# Shaping a nanobody against toxin HicA

The target is toxin HicA from Eubacteriales.

Target sequence: MSTFIKFLLRLCRGPISNDISFDDMSRFLKSIGCSMRKKSGGSHRHFKHPDYEKTITLMENTAIRRYQINDVRELLEHLDMCPEEEE

Starting nanobody, numbered sequentially: QVQLVESGGGLVRTGGSLRLSCAASGSDVRSSNMKWYRQAPGLQREWIATIYPRDGVLYASSVEGRFTGSRENEETVYLYLNNLEPEDTAVYYCEVRDVRRKLTYWGQGTQVTVSS

Structure prediction before any mutation:
Amino acid sequence: MSTFIKFLLRLCRGPISNDISFDDMSRFLKSIGCSMRKKSGGSHRHFKHPDYEKTITLMENTAIRRYQINDVRELLEHLDMCPEEEE
Amino acid sequence: QVQLVESGGGLVRTGGSLRLSCAASGSDVRSSNMKWYRQAPGLQREWIATIYPRDGVLYASSVEGRFTGSRENEETVYLYLNNLEPEDTAVYYCEVRDVRRKLTYWGQGTQVTVSS
């Protein structure tokens, strides 16, 4: 099972993890077609997907929070990337 | 507008192999997820694999280890069916979703028949 599939499944299924780094999430979001923008000098980083109206905002140099994982899960469901229920 | 054409089905004996293909036409499906489903007579349509645009294939547990999906290019995917059993007899469909237009496209299906 590829690193991409393992990461995707962590985001789509199961309990929300506390150990996802900004770098890992950033790499994943870029791999699915998001572009990153930096609007100010702070730690905020904004990710946009061309097929999704909402912006995903993450904090550089911090662990990804539960609400941010939920925001990414919503994006993945919108993109039809999460498998249907039942393994 | 998107058109999907499956091919490669046929009649094979138990233990045999087939390669299915799905060719998509239409610029709106480039870099889209492409999914394989199957439907046996009298049963609900069953998801069997998702082929992601860049990396990886996710399989249903019922076919993991026997079926292999791959992407040839942005328009064409394959599904390799190995160690076929009579229970794999079904019409196999590919599906792509245009998420911007909220449209789902299906191919016509290709019949796979596995004899004892």

All structures and binding outcomes here are computed predictions, and none has been measured.

## CDR1 and CDR2 at the target surface

Problem: Binder Lys35 forms a salt bridge with target Asp80. Would a K35I design be preferred over the starting nanobody?

Solution: No, the start is predicted to bind better and remains the current lead. Ile35 makes no steady contact. Binder Arg97 picks up a bridge to Asp80, but apparently cannot make up for the lost charge.

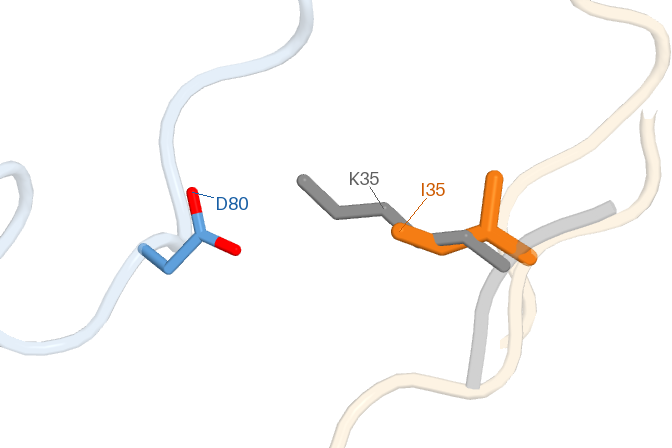
K35I beside target Asp80, with the old side chain gray, the new one orange and the target blue. Each close-up shows one of several predicted models, with close polar atoms joined by dashes; only those that persist from model to model count as bonds in the text.

Problem: Binder Asp55 rests against target Phe4, and binder Leu58 against Ile5, Leu9 and Pro83. How would D55T with L58Y alter the interaction?

Solution: Predicted binding stays about the same, so neither is kept. Tyr58 retains leucine's contacts and hydrogen-bonds to target Arg13, while Thr55 loses Phe4. Gain and loss may cancel.

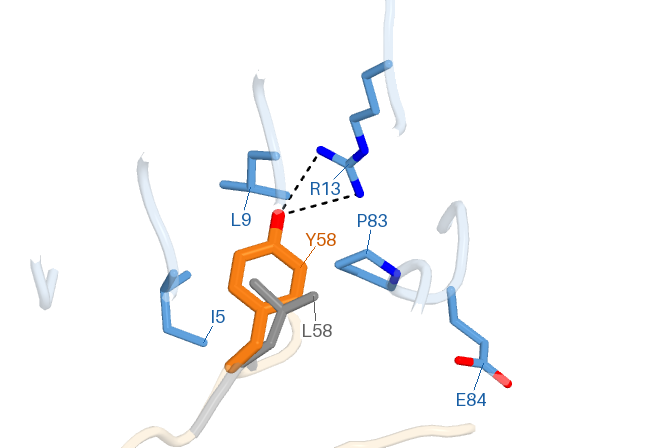
L58Y among target Ile5, Leu9, Arg13 and Pro83.

Problem: Binder Asn33 hydrogen-bonds to the target backbone at Leu79 and Asp80. Binder Tyr52 nestles among target Phe4, Ile5, Leu8 and Met81, bonding to Met81's backbone. With N33Y and Y52D, is binding tightened or loosened?

Solution: Greatly loosened, by the prediction. No reliable pose emerges, but placing a charge in a hydrophobic patch is plausibly costly.

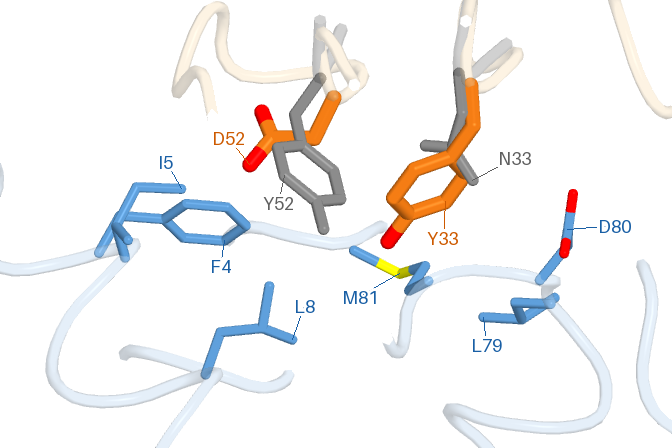
N33Y and Y52D overlaid on the earlier pose, near target Phe4, Asp80 and Met81.

Problem: Binder Asn33 holds the target backbone, and binder Asp55 touches Phe4. Does N33W with D55G compromise recognition?

Solution: Yes, predicted recognition suffers badly. Trp33 keeps the bond to target Asp80 but loses the one to Leu79, and Gly55 leaves Phe4. Either loss could contribute.

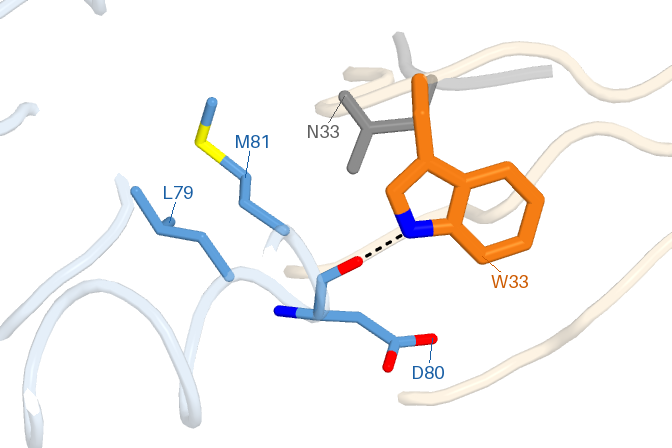
N33W beside target Leu79, Asp80 and Met81.

Problem: Binder Arg54 only grazes target Ser31. Is the R54N design worse at binding than the current lead?

Solution: No, it is predicted to be better and becomes the current lead. Asn54 lies against target Phe4 and hydrogen-bonds to Ser31, suggesting that a shorter, neutral side chain fits here more readily.

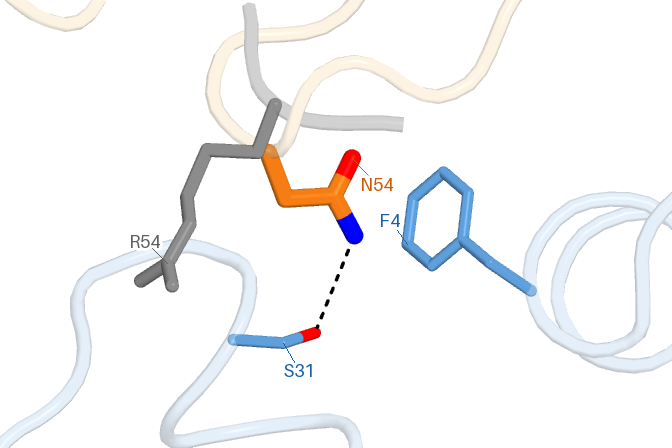
R54N with target Phe4 and Ser31.

Problem: Binder Leu58 touches target Ile5, Leu9 and Pro83. If the current lead acquires L58I, which way does binding move?

Solution: Downward, in the prediction. Ile58 touches the same residues, so the contacts do not explain the drop.

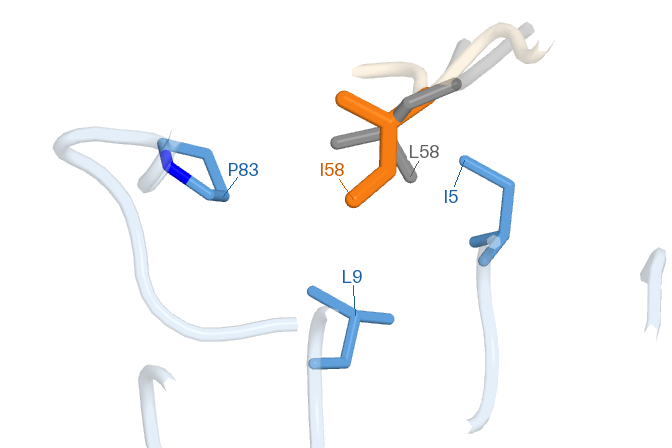
L58I against target Ile5, Leu9 and Pro83.

Problem: Binder Asn33 bonds to the target backbone, while binder Asn54 meets Phe4 and Ser31. Would a design with N33F and N54I be preferred?

Solution: No, the current lead is expected to bind far better. Phe33 leans on target Asp80 and Met81, and Ile54 on Ser31. Neither side chain can hydrogen-bond, and their packing seems a poor substitute.

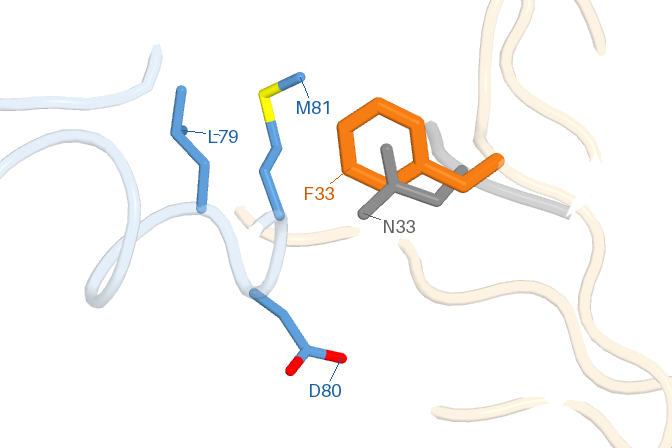
N33F near target Leu79, Asp80 and Met81.

## CDR3 alongside CDR2

Problem: Binder Val57 brushes target Ile5, and binder Val99 sits against Asp51 and Leu79. How would V57W with V99M affect the interaction?

Solution: They are predicted to weaken it. Both larger side chains keep the same partners, so the added bulk appears to buy little, though the contacts reveal no clear penalty.

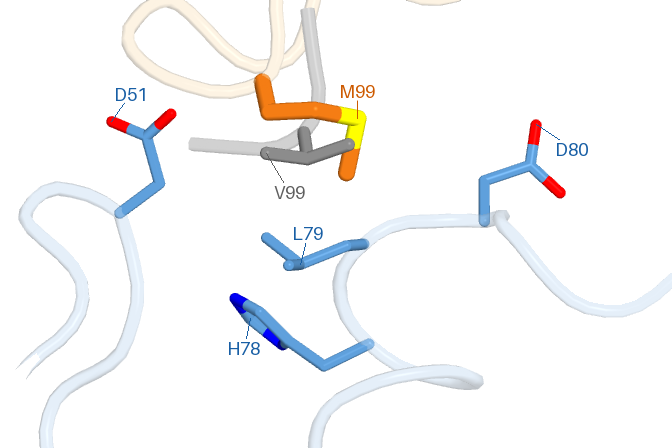
V99M near target Asp51 and Leu79.

Problem: Binder Tyr52 covers the target's Phe4 patch, and binder Arg100 forms a salt bridge with Asp51. Do Y52I and R100H tighten or loosen binding?

Solution: Modelled binding loosens sharply, leaving no trustworthy pose. Isoleucine lacks tyrosine's ring and hydroxyl, and histidine is mostly uncharged, so two anchors may fail together.

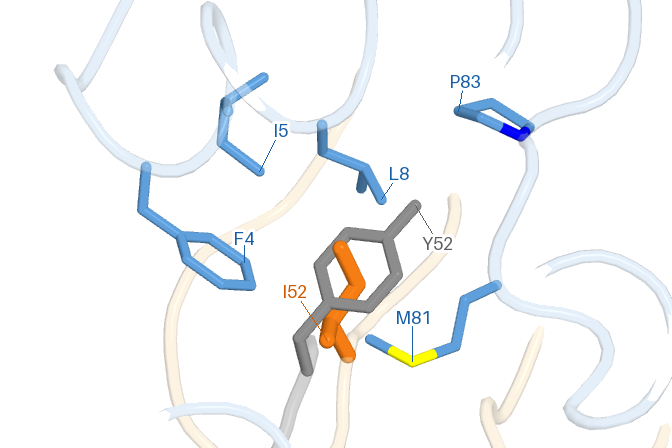
Y52I with target Phe4, Ile5, Leu8 and Met81.

Problem: Binder Arg97 lies against target Asp80. Does R97H compromise recognition?

Solution: No, predicted recognition is essentially unaffected, and the current lead stays. His97 also touches Asp80. Arginine makes no salt bridge here in this lead, so there may be little to lose.

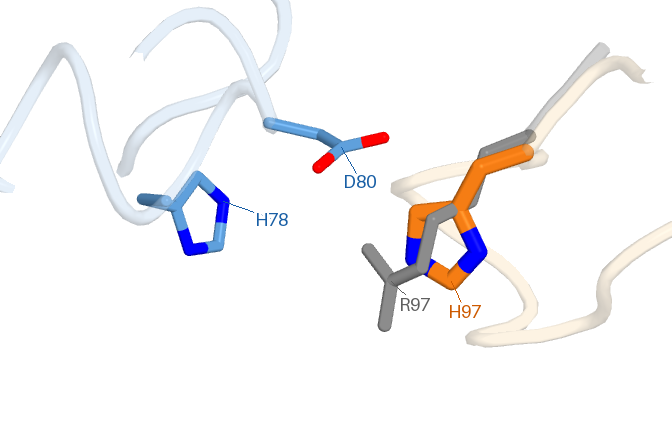
R97H beside target His78 and Asp80.

## CDR2 and the target's first helix

Problem: Binder Asn54 contacts target Phe4 and Ser31, and binder Leu58 contacts Ile5, Leu9 and Pro83. Is a design with N54T and L58Y worse at binding?

Solution: No, it is computed to be better, and both changes carry forward. Thr54 keeps Phe4 without the Ser31 bond, and Tyr58 adds a bond to target Arg13. Binder Lys35 and Trp47 gain contacts with target Glu84, and binder Ser61 with Glu86. These additions probably help, but L58Y gives no net gain alongside D55T, so the credit belongs to the pair.

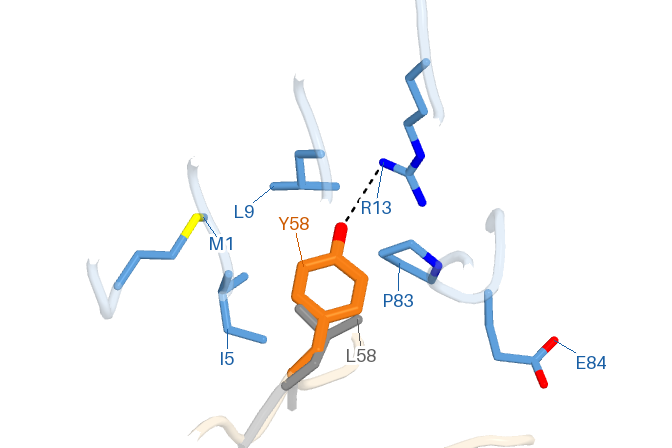
L58Y with target Ile5, Leu9, Arg13, Pro83 and Glu84.

Problem: Binder Asn33 bonds to the target backbone, and binder Tyr52 covers the hydrophobic patch. If the current lead acquires N33Y and Y52I, where does binding go?

Solution: Steeply downward, by the prediction, with no dependable pose. Keeping position 52 hydrophobic is apparently insufficient in this combination.

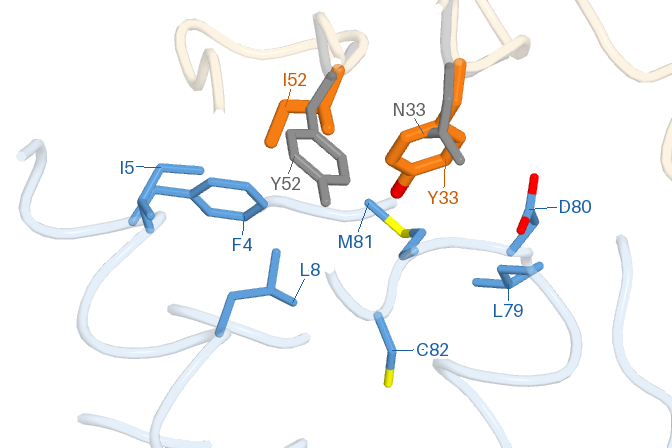
Y52I and N33Y overlaid on the earlier pose, near target Phe4, Leu79 and Met81.

Problem: Binder Gly56 skims target Ser2, Phe4 and Ile5, while binder Tyr58 meets Ile5, Leu9, Arg13 and Pro83. Would G56A with Y58P be preferred?

Solution: No, the current lead is predicted to bind much better. Ala56 settles against Phe4 and Ile5, but Pro58 loses Leu9 and Arg13. Proline may also distort the binder's backbone.

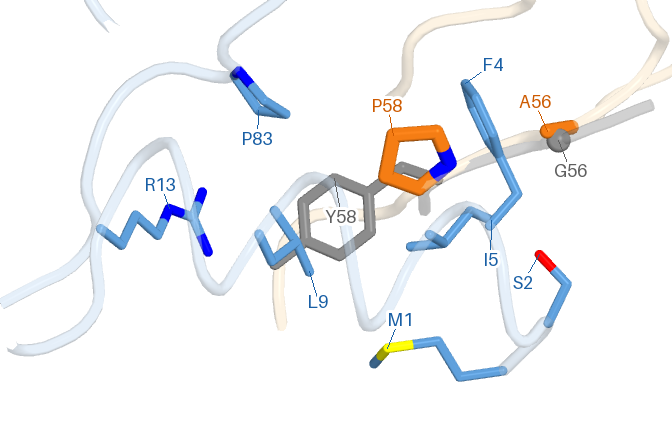
Y58P and G56A near target Phe4, Ile5, Leu9, Arg13 and Pro83.

Problem: Binder Pro53 lightly touches target Met81, as binder Gly56 does Ser2, Phe4 and Ile5. How would P53Q with G56L alter the interaction?

Solution: It is expected to weaken. Gln53 grazes target Ile32 and Leu56 presses on all three of glycine's neighbors, but binder Tyr52 loses Phe4. Added bulk or lost proline rigidity may shift the loop.

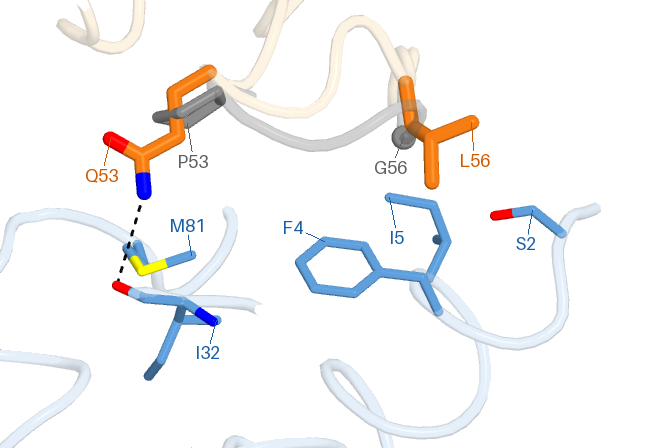
G56L and P53Q with target Ser2, Phe4, Ile5, Ile32 and Met81.

## Around the target's acidic tail

Problem: Binder Lys35 forms salt bridges with target Asp80 and Glu84, and binder Gly56 skims the first helix. With K35R and G56A, is binding tightened or loosened?

Solution: Tightened, in the prediction, making this the current lead. Arg35 bridges to Glu84 and bonds to Asp80's backbone, while Ala56 rests on target Phe4 and Ile5. Binder Thr50 gains a bond to Glu84 and binder Arg97 a bridge to Asp80, though Tyr58 loses target Arg13. A richer polar network and snugger packing may both contribute.

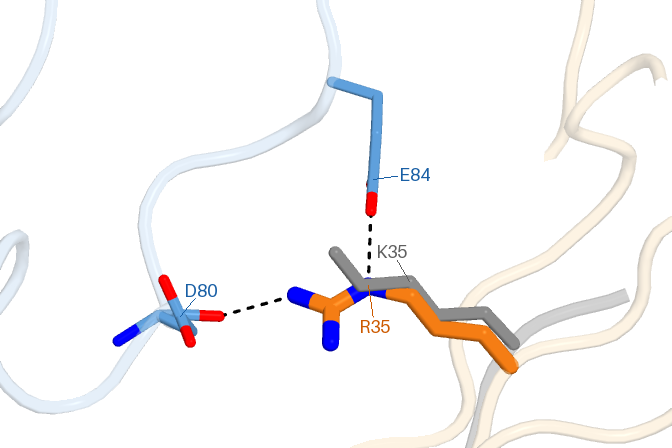
K35R with target Asp80 and Glu84.

Problem: Binder Asn33 holds the target backbone, and binder Arg100 engages Asp51 and Pro50's backbone. Does N33Y with R100K compromise recognition?

Solution: Yes, severely, as modelled. Tyr33 touches target Leu79, Asp80 and Met81 without hydrogen bonds, and Lys100 hardly reaches Asp51. Losing polar anchors at both sites is the likely cause.

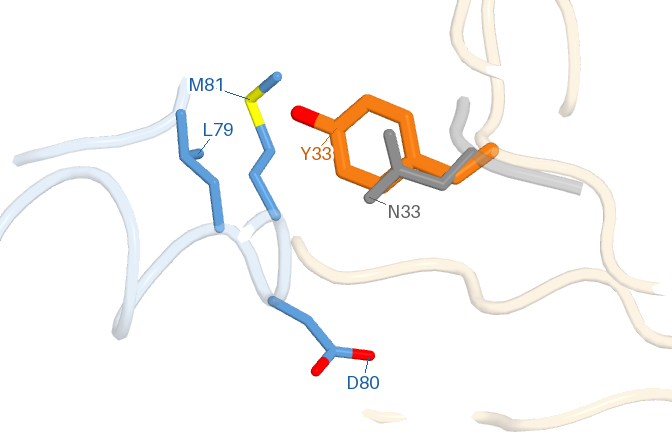
N33Y beside target Leu79, Asp80 and Met81.

Problem: Binder Tyr58 rests on target Ile5 and Pro83, and binder Arg97 bridges to Asp80. Is a design with Y58I and R97K worse at binding?

Solution: Yes, it is predicted to be far worse. Ile58 keeps both partners and adds target Leu9, and Lys97 keeps the bridge. However, binder Arg35, Trp47 and Thr50 lose contacts with target Glu84, suggesting an indirect cost.

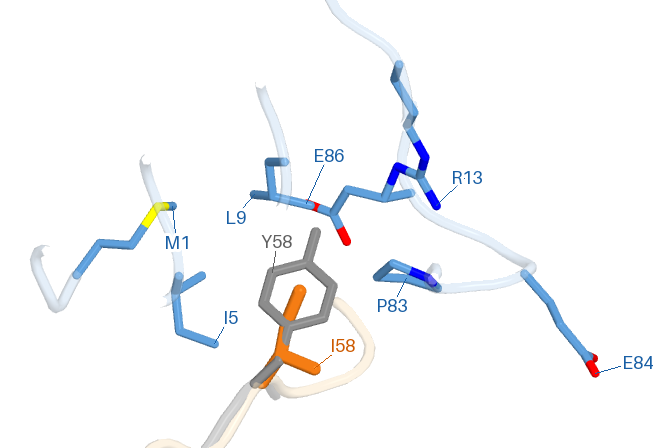
Y58I among target Ile5, Leu9, Pro83 and Glu84.

Problem: Binder Tyr59 just reaches target Glu86. If the current lead acquires Y59Q, which way does binding move?

Solution: Downward, as computed. Gln59 has no lasting contact, and binder Thr54 slips off target Ser31. The tyrosine may help support CDR2's shape.

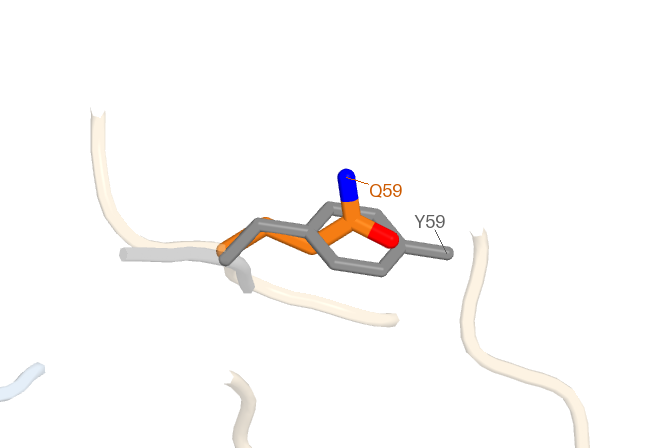
Y59Q, with no target residue close enough to draw.

Problem: Binder Thr50 hydrogen-bonds to target Glu84, and binder Tyr52 covers the Phe4 patch. Would T50V with Y52V be preferred?

Solution: No, the current lead is predicted to bind far better. The new pose is too uncertain to read, but removing two hydroxyls and an aromatic ring plausibly costs both bonding and packing.

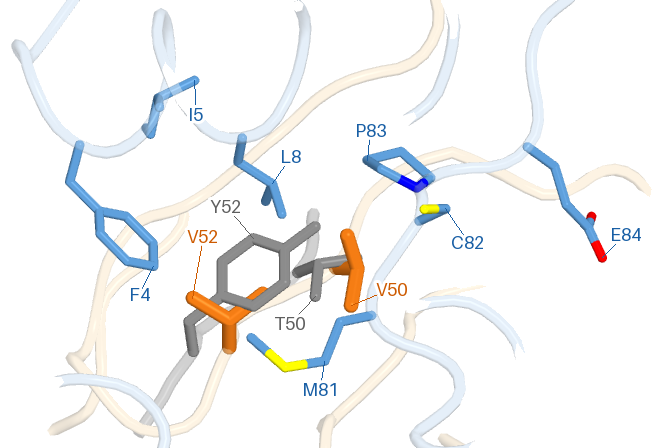
Y52V and T50V near target Phe4, Ile5, Leu8, Met81 and Glu84.

## The whole interface

The best design carries K35R, R54T, G56A and L58Y. It is predicted to bind far better than the start, with a confidently modelled interface.

Final sequence: QVQLVESGGGLVRTGGSLRLSCAASGSDVRSSNMRWYRQAPGLQREWIATIYPTDAVYYASSVEGRFTGSRENEETVYLYLNNLEPEDTAVYYCEVRDVRRKLTYWGQGTQVTVSS

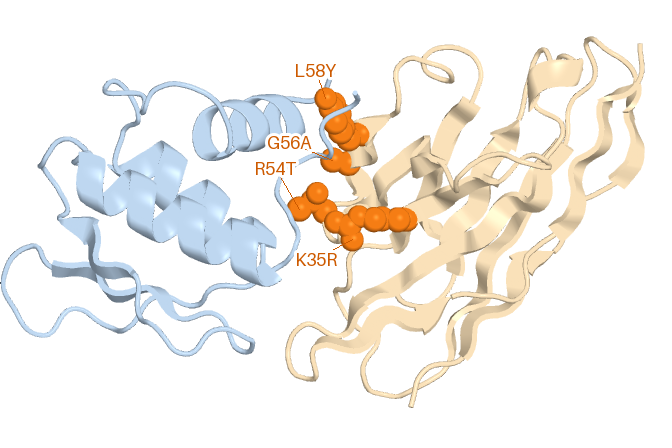
The final complex, with the target pale blue, the binder pale orange and changed side chains as orange spheres.

On HicA's hydrophobic face (Phe4, Ile5, Leu8, Met81 and Pro83), the predictions favor binder tyrosines at 52 and 58, a compact polar residue at 54 and a small alanine at 56.

Along the acidic tail, they favor binder Asn33 for backbone hydrogen bonds, positive charges at 35 and 97 near target Asp80 and Glu84, and binder Trp47, Thr50 and Ser61 around Glu84 and Glu86. Binder Val99 and Arg100 hold target Asp51.

The predictions disfavor isoleucine at binder positions 35 and 58, and glutamine at 59. Every design with an aromatic at 33, a replacement for Tyr52 or proline at 58 fares far worse, so these look best avoided, although each appears only alongside another change.